Target: a bacterial DUF4031 domain-containing protein.

Target sequence: MAVYVDPIFDHGEKGLWCHLTGESMEELHTFAKQLGLRRIWFQPKSIPHYDLNPYLRQLAVENGAIPLSRKEFVKKVREMKAQWGE

Starting minibinder sequence: GYSSREILLRAIQDLPGPEAVRAFRRLQPGFSERKARRLVRRAKDEIFKALYLVVRRKRARGEPIDPDEVYEETIALVIKRNPDLVEEMMNQ

Predicted structure:
């Protein structure tokens, strides 16, 4: 089971956030539930993900999410999409 | 139902930054856009800090994490910890 986070970026008026994604939808949703995230916050298109602010990112890493650089995260997402037949 | 302050905090928690500011201004039309943005930013910081504290406490106690329960406890904790911010949000 593996879930990943990228770095926090400043998105101006949208605030500070990063992405949480996972190798399968089951892994991602199970992990997000353990962080207290509501399923309705899930964004299924583009990349399947939840947005995390800095506090929730800290919690995610403490609970086993693998922090990746932006470059590593993009590569991982591309690899996962190829496996899903996208 | 929910009090006016609970409705405001729920909208701020559930909406992205610019959308939260627009919802806040619809509910509290007496605030300038600049002041609304500042209040929403402060409220989001306190909301997500409270969510973190709620989840950490439940995990430390071995309690299950129910996202709907966490959501409700988060709003209550924001109001308890931040009476001056909540009052400022309600006084246009």
């Amino acid at each position: 089971m593996a879930v990943y986070v990228d770095p926090i970026f400043d998105h101006g008026e949208k605030g500070l956030w990063c992405h949480l994604t996972g190798e399968s939808m089951e892994e991602l949703h199970t992990f997000a539930k353990q962080l207290g995230l509501r399923r309705i916050w899930f964004q299924p298109k583009s990349i399947p993900h939840y947005d995390l602010n800095p506090y929730l990112r800290q919690l995610a890493v403490e609970n086993g999410a693998i922090p990746l650089s932006r470059k590593e995260f993009v590569k991982k997402v591309r690899e996962m999409k190829a496996q899903w037949g996208e | 139902g929910y009090s006016s302050r609970e409705i405001l905090l729920r909208a701020i928690q559930d909406l992205p930054g610019p959308e939260a500011v627009r919802a806040f201004r619809r509910l509290q039309p007496g605030f300038s856009e600049r002041k609304a943005r500042r209040l929403v930013r402060r409220a989001k910081d306190e909301i997500f800090k409270a969510l973190y504290l709620v989840v950490r406490r439940k995990r430390a106690r071995g309690e299950p994490i129910d996202p709907d329960e966490v959501y409700e406890e988060t709003i209550a904790l924001v109001i308890k910890r931040n009476p001056d911010l909540v009052e400022e949000m309600m006084n246009q």

All structures and binding outcomes here are computed predictions, not measurements.

## Variant 1: L51Y

What happens when tyrosine replaces Leu51 in the binder's helix 3?

Result: L51Y scores far below the starting design, which remains the baseline. Leu51 rests against the target's Trp41 and Leu56, whereas the variant cannot be placed reliably. This hydrophobic spot probably lacks room for a larger ring with a polar tip.

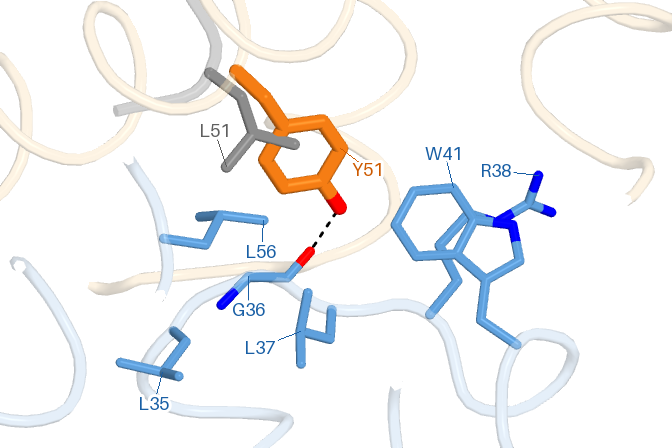
L51Y, with the old side chain in gray, the new one in orange and target residues, including Trp41 and Leu56, in blue. Throughout, dashed lines are the polar contacts of just the one model drawn; a bond that most other predictions lack is treated as absent in the text.

## Variant 2: V55M

How does V55M, one turn further along helix 3, fare?

Result: Predicted affinity is lower, so valine stays. Binder Val55 touches the target's Leu35 and Leu59, and with methionine the binding geometry becomes uncertain. Both side chains are hydrophobic, which suggests that valine's compact shape matters too.

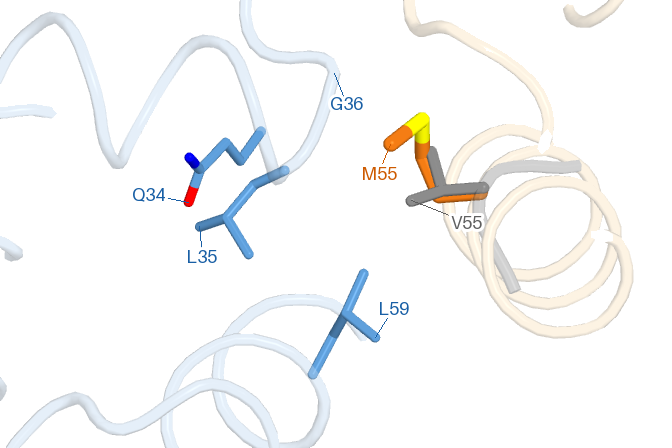
V55M beside target Leu35 and Leu59.

## Variant 3: V55L+Y71E

What if leucine at binder position 55 is paired with glutamate at position 71, in helix 4?

Result: The pair is far inferior by the score and is dropped. In the baseline, Val55 meets target Leu35 and Leu59, while Tyr71 lies against target Arg38 and Trp41. No dependable complex emerges for the variant, and either the added bulk or the lost ring could be responsible.

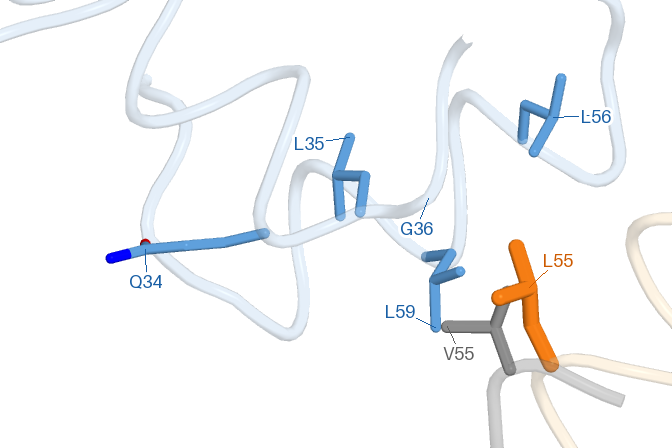
V55L near target Leu35, Leu56 and Leu59.

## Variant 4: I65Y

How does the design respond to tyrosine in place of Ile65, in a binder loop?

Result: I65Y is predicted to be strongly deleterious, and isoleucine is kept. Ile65 sits against target Gln34, but the variant has no well-defined placement. A broad aromatic ring may fit poorly where a branched aliphatic group lay.

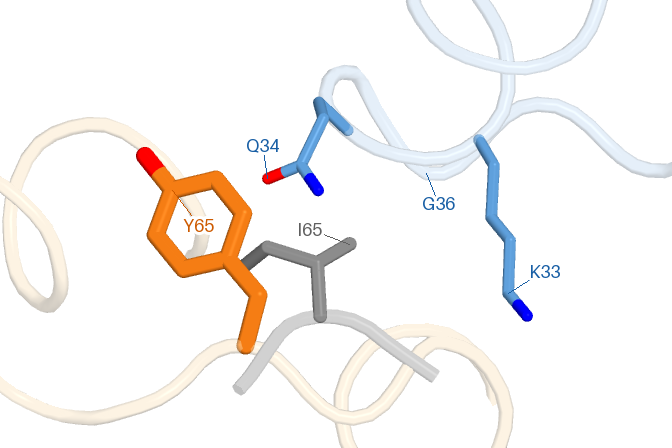
I65Y with target Lys33, Gln34 and Gly36.

## Variant 5: R37D+R59T

What comes of exchanging two helix 3 arginines for aspartate and threonine?

Result: This variant scores far below the baseline and is set aside. Binder Arg37 forms a salt bridge with target Glu13, and binder Arg59 hydrogen-bonds to the target's Gln34 backbone and Asn63. The new contacts are uncertain. Aspartate might repel Glu13 and threonine might be too short to reach, but these effects cannot be separated.

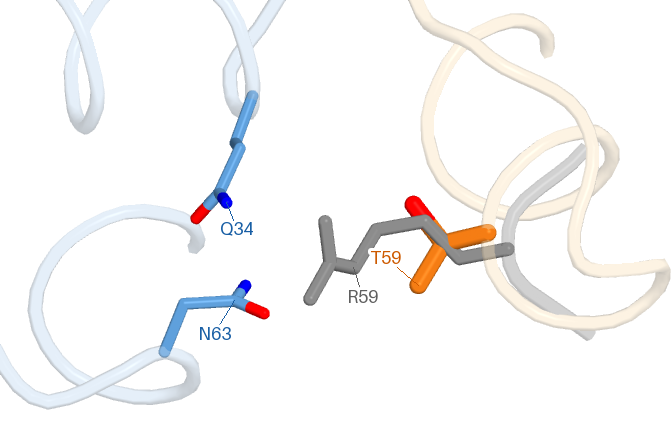
R59T laid onto the earlier design's pose, near target Gln34 and Asn63.

## Variant 6: Y52R

What is the effect of arginine at position 52 of the binder's helix 3?

Result: Predicted affinity is much lower, so Tyr52 stays. The tyrosine leans on target Tyr55 and Leu59 and hydrogen-bonds to target Gln58. With arginine, the modelled complex is unreliable. A flexible, charged chain is probably a poor cover for this largely hydrophobic face of a target helix.

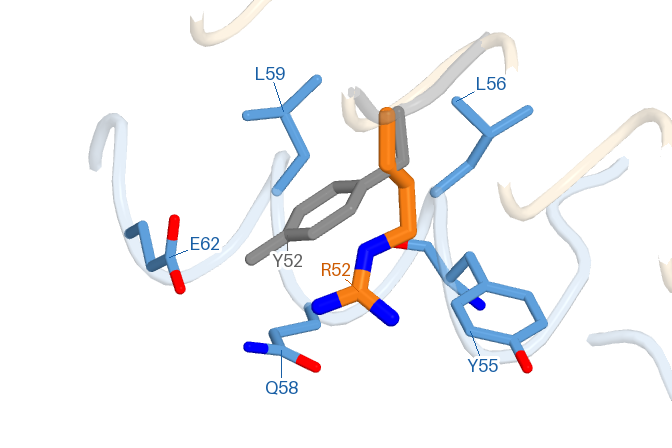
Y52R superimposed on the earlier design's pose, with target Tyr55, Gln58 and Leu59.

## Variant 7: D14T+V55S

How do two small hydroxyl-bearing residues perform, one in helix 1 and one in helix 3?

Result: Together they are predicted to be highly deleterious, and neither is kept. Binder Asp14 makes a salt bridge with target Arg38 and a hydrogen bond to target Trp41, while Val55 contacts two target leucines. The variant's position on the target is unresolved. Losing the charge, the hydrophobic surface or both could explain the drop.

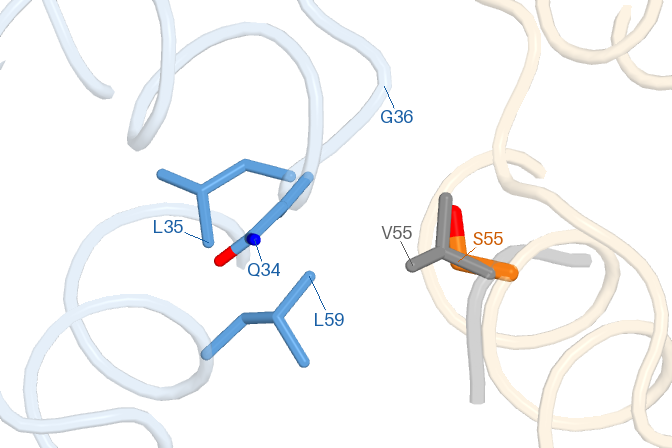
V55S overlaid on the earlier design's pose, beside target Leu35 and Leu59.

## Variant 8: D45G+R59P

What follows when glycine and proline enter helix 3?

Result: By the score, the variant is far inferior, and the baseline holds. Binder Asp45 has no lasting target contact, whereas Arg59 bonds to target Gln34 and Asn63. Proline cannot make those hydrogen bonds, and both new residues tend to destabilize helices. No trustworthy complex is available to distinguish these possible causes.

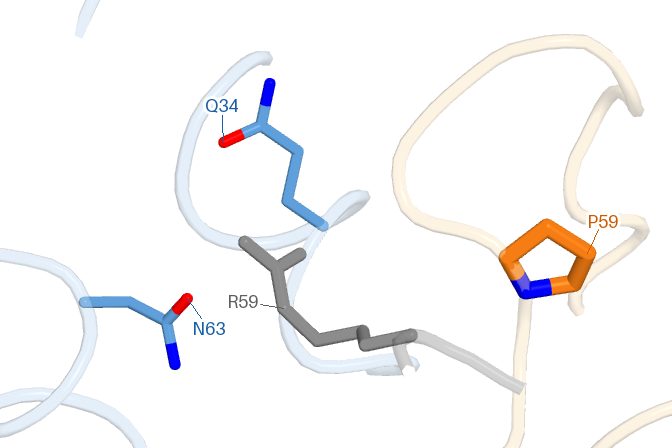
R59P placed on the earlier design's pose, with target Gln34 and Asn63.

## Variant 9: K49Y

How does tyrosine compare with lysine at position 49 in helix 3?

Result: K49Y scores above the baseline and is carried forward. Both side chains lie against target Tyr55, and elsewhere binder Pro18 loses its contact with target Lys14. Two aromatic rings may pack together more favorably, although no new partner appears to account for the gain.

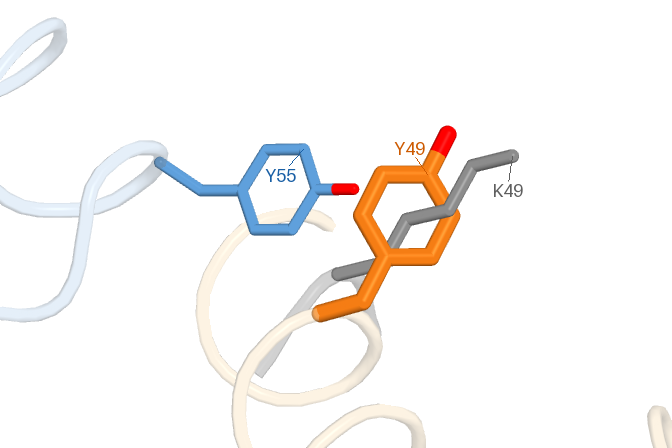
K49Y next to target Tyr55.

## Variant 10: I65Q

What does glutamine do at the binder's loop position 65?

Result: Predicted affinity is far lower than for the K49Y baseline, which is retained. Isoleucine contacts target Gln34, while the glutamine variant settles into no clear arrangement. Since tyrosine also scores poorly here, the position seems to prefer a branched, nonpolar side chain, despite its polar neighbor.

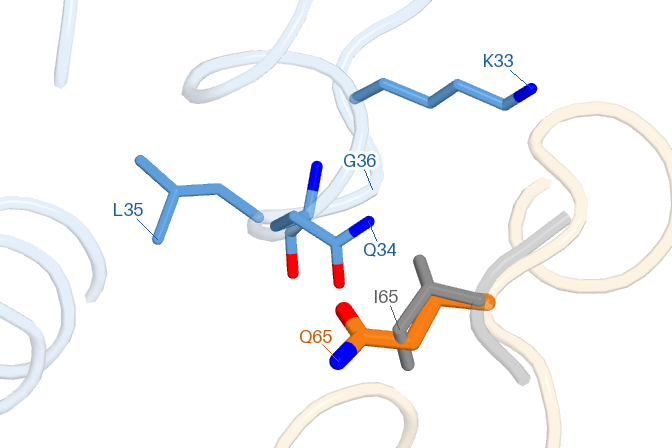
I65Q mapped onto the earlier design's pose, near target Lys33 and Gln34.

## Variant 11: G17F

What happens when Gly17, in the binder's helix 2, becomes phenylalanine?

Result: G17F is predicted to be strongly beneficial and joins K49Y in the baseline. Glycine makes no consistent contact, but phenylalanine reaches Glu13 and Lys14 in a target loop. Although charged at their tips, these residues have nonpolar stems, and the ring plausibly extends the interface by covering them.

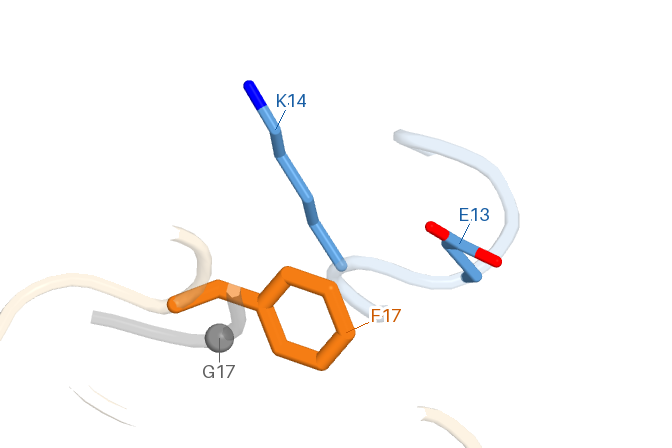
G17F beside target Glu13 and Lys14.

## Variant 12: Y52I

How does isoleucine fare in place of Tyr52 in helix 3?

Result: Y52I scores far below the baseline and is not adopted. Binder Tyr52 now spans target Tyr55, Leu56 and Leu59, of which isoleucine reaches only the first two. A new hydrogen bond from binder Arg41 to the target's Lys14 backbone does not compensate. Together with Y52R, this suggests a need for the reach and flat surface of a ring.

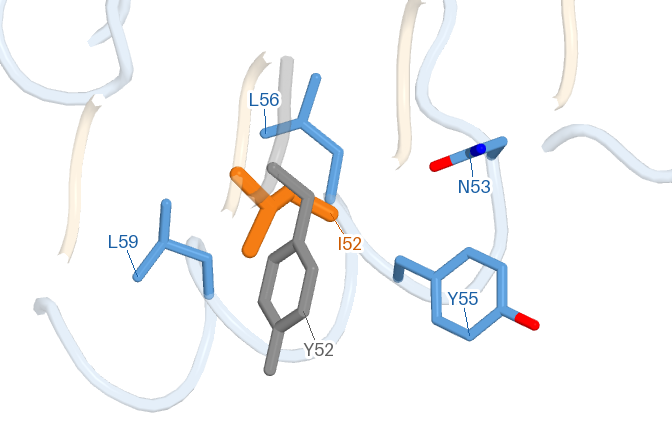
Y52I with target Tyr55, Leu56 and Leu59.

## Variant 13: F17Y

What if the ring at binder position 17 gains a hydroxyl group?

Result: The substitution is predicted to be roughly neutral, so Phe17 remains. Either ring lies against target Glu13 and Lys14. Elsewhere, binder Arg41 gains a hydrogen bond to the Lys14 backbone, and binder Phe48 loses touch with target Trp17. The ring itself appears to be what counts at position 17.

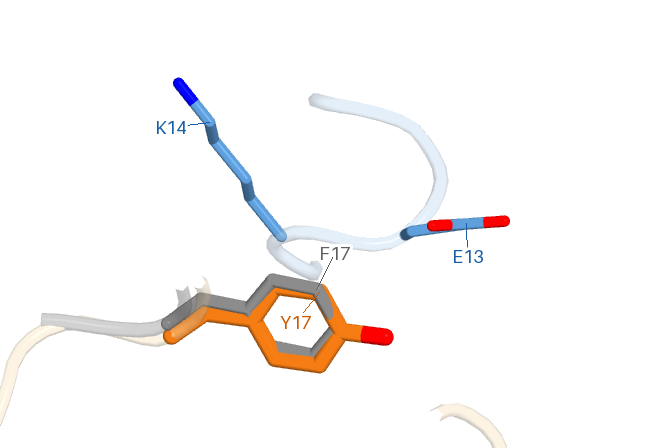
F17Y alongside target Glu13 and Lys14.

## Variant 14: D14Y+F48T

What comes of adding a ring in helix 1 while removing one from helix 3?

Result: Predicted affinity is much lower, leaving the baseline unchanged. Binder Asp14 engages target Arg38 and Trp41, and binder Phe48 nestles against target Trp17 and Trp41. The variant cannot be positioned with any certainty. It gives up both a charge and an aromatic contact, so neither substitution can be singled out.

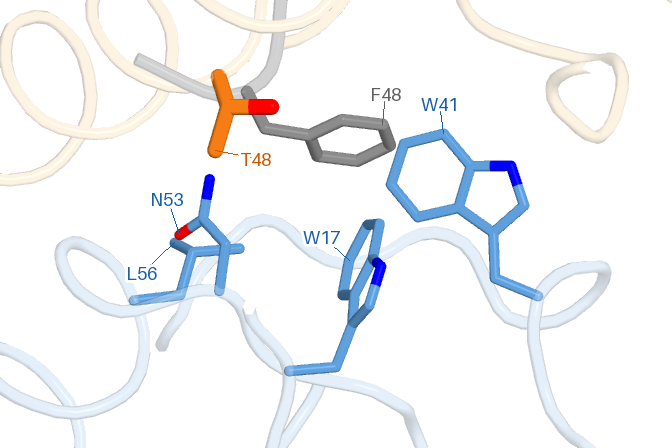
F48T among target Trp17, Trp41, Asn53 and Leu56.

## Variant 15: Y49K+R59K

How does the binder fare with lysine at both positions 49 and 59 of helix 3?

Result: The pair is superior by the score and becomes the baseline, undoing K49Y. Lys49 touches target Tyr55, as the tyrosine does. Arg59 at this stage bonds only to target Asn63, whereas Lys59 also hydrogen-bonds to the target's Gln34 backbone. Binder Phe48 and Leu51 gain contacts with target Leu37 and Gly36, respectively. Helix 3 may be seated more closely, but neither substitution is tested alone on this background.

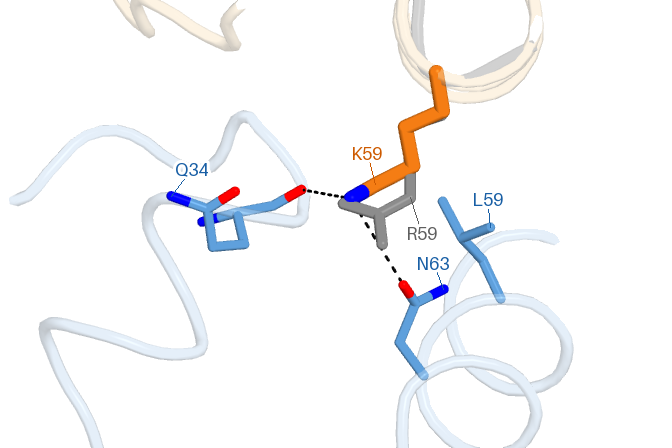
R59K near target Gln34, Leu59 and Asn63.

## Variant 16: A11I

What is the effect of enlarging Ala11, in the binder's helix 1, to isoleucine?

Result: A11I scores below the baseline, and alanine stays. Neither residue contacts the target consistently, so any explanation is indirect. Among other shifts, binder Asp14 loses target Ile40 and binder Phe48 loses target Leu37, perhaps because the extra bulk nudges the helices.

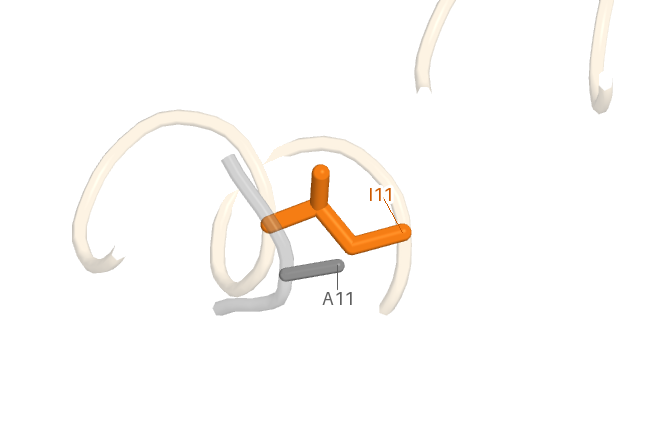
A11I, with no target residue close enough to be drawn.

## Variant 17: Y71E

What does Y71E, in helix 4, do on its own?

Result: It is predicted to be deleterious, so tyrosine is retained. Tyr71 covers target Arg38 and Trp41. Glutamate keeps the Arg38 contact and adds a salt bridge to it, but no longer touches Trp41, and binder Arg41 rearranges its target contacts. The new charge pair apparently does not repay the lost aromatic packing.

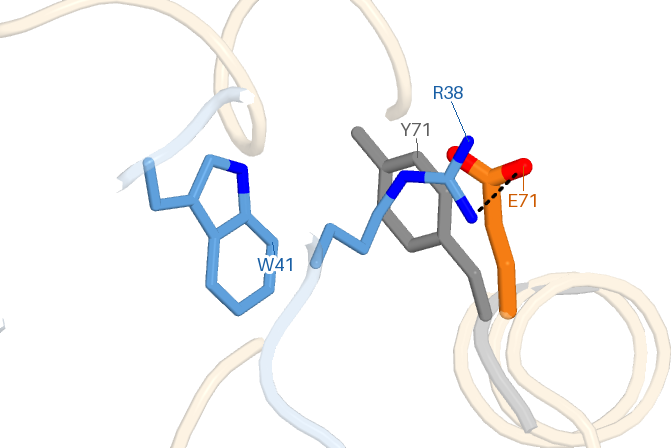
Y71E beside target Arg38 and Trp41.

## Variant 18: D14S

How does serine compare with aspartate at position 14 in helix 1?

Result: D14S is far inferior by the score and is discarded. Binder Asp14 pairs with Arg38, touches Ile40 and hydrogen-bonds to Trp41 on the target, while serine sustains none of these contacts. This single substitution points to the importance of the carboxylate, consistent with both paired variants that remove it.

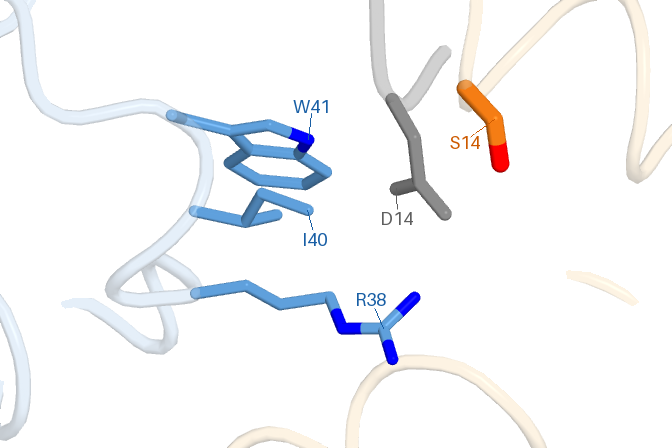
D14S with target Arg38, Ile40 and Trp41.

## Variant 19: R81E

What follows from reversing the charge at position 81 in helix 4?

Result: Predicted affinity is about the same, and the baseline keeps Arg81. Neither side chain engages the target steadily, which probably explains the tolerance. Binder Leu51 loses its contact with target Gly36 at no evident cost.

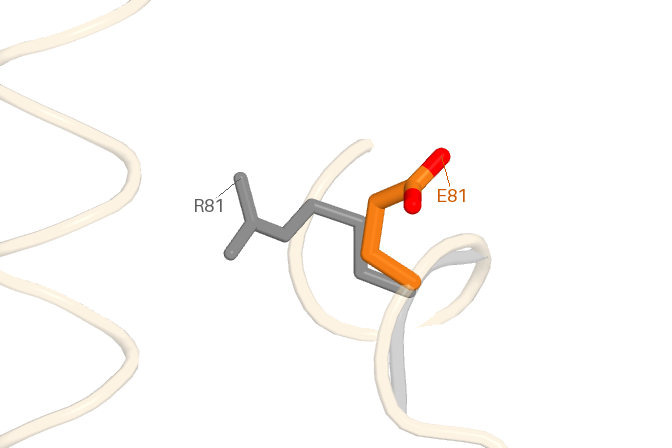
R81E, with no target residue near enough to appear.

## The final design and what the predictions favor

The best design is variant 15, which differs from the start by G17F+R59K. It scores far above the start, and its interface is predicted with confidence.

Final sequence: GYSSREILLRAIQDLPFPEAVRAFRRLQPGFSERKARRLVRRAKDEIFKALYLVVRRKKARGEPIDPDEVYEETIALVIKRNPDLVEEMMNQ

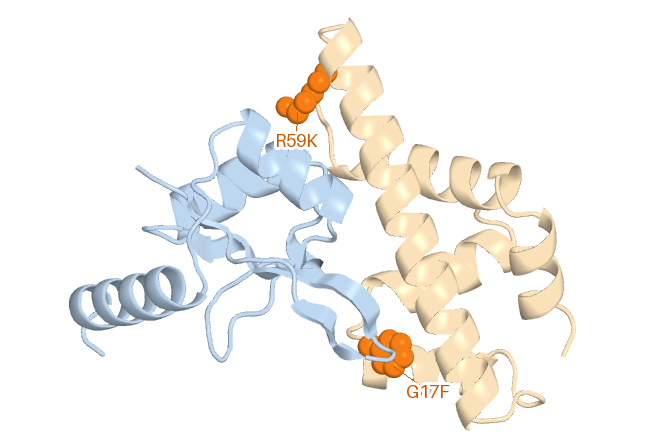
The whole final complex, with the target in pale blue, the binder in pale orange and the side chains changed by G17F+R59K as orange spheres.

The predictions favor a closely fitted hydrophobic face on binder helix 3, where Phe48, Leu51, Tyr52 and Val55 cover the target's Trp41, Leu35, Tyr55, Leu56 and Leu59. Single substitutions support leucine at 51, an aromatic ring at 52 and compact valine at 55. The case for Phe48 rests on its contacts and one paired variant.

Around target Arg38 and Trp41, the preferred binder residues are aspartate at 14 and tyrosine at 71. Phenylalanine or tyrosine at binder position 17 suits the target loop at Glu13 and Lys14. Near target Gln34, the predictions favor isoleucine at binder position 65 and, less certainly, a long hydrogen-bond donor such as lysine at 59. Binder position 49 accommodates lysine or tyrosine, and 81 tolerates either charge.

The predictions argue against adding bulk at binder positions 11, 51 or 55, removing the rings at 52 or 71, placing polar groups at 65, and giving up the carboxylate at 14.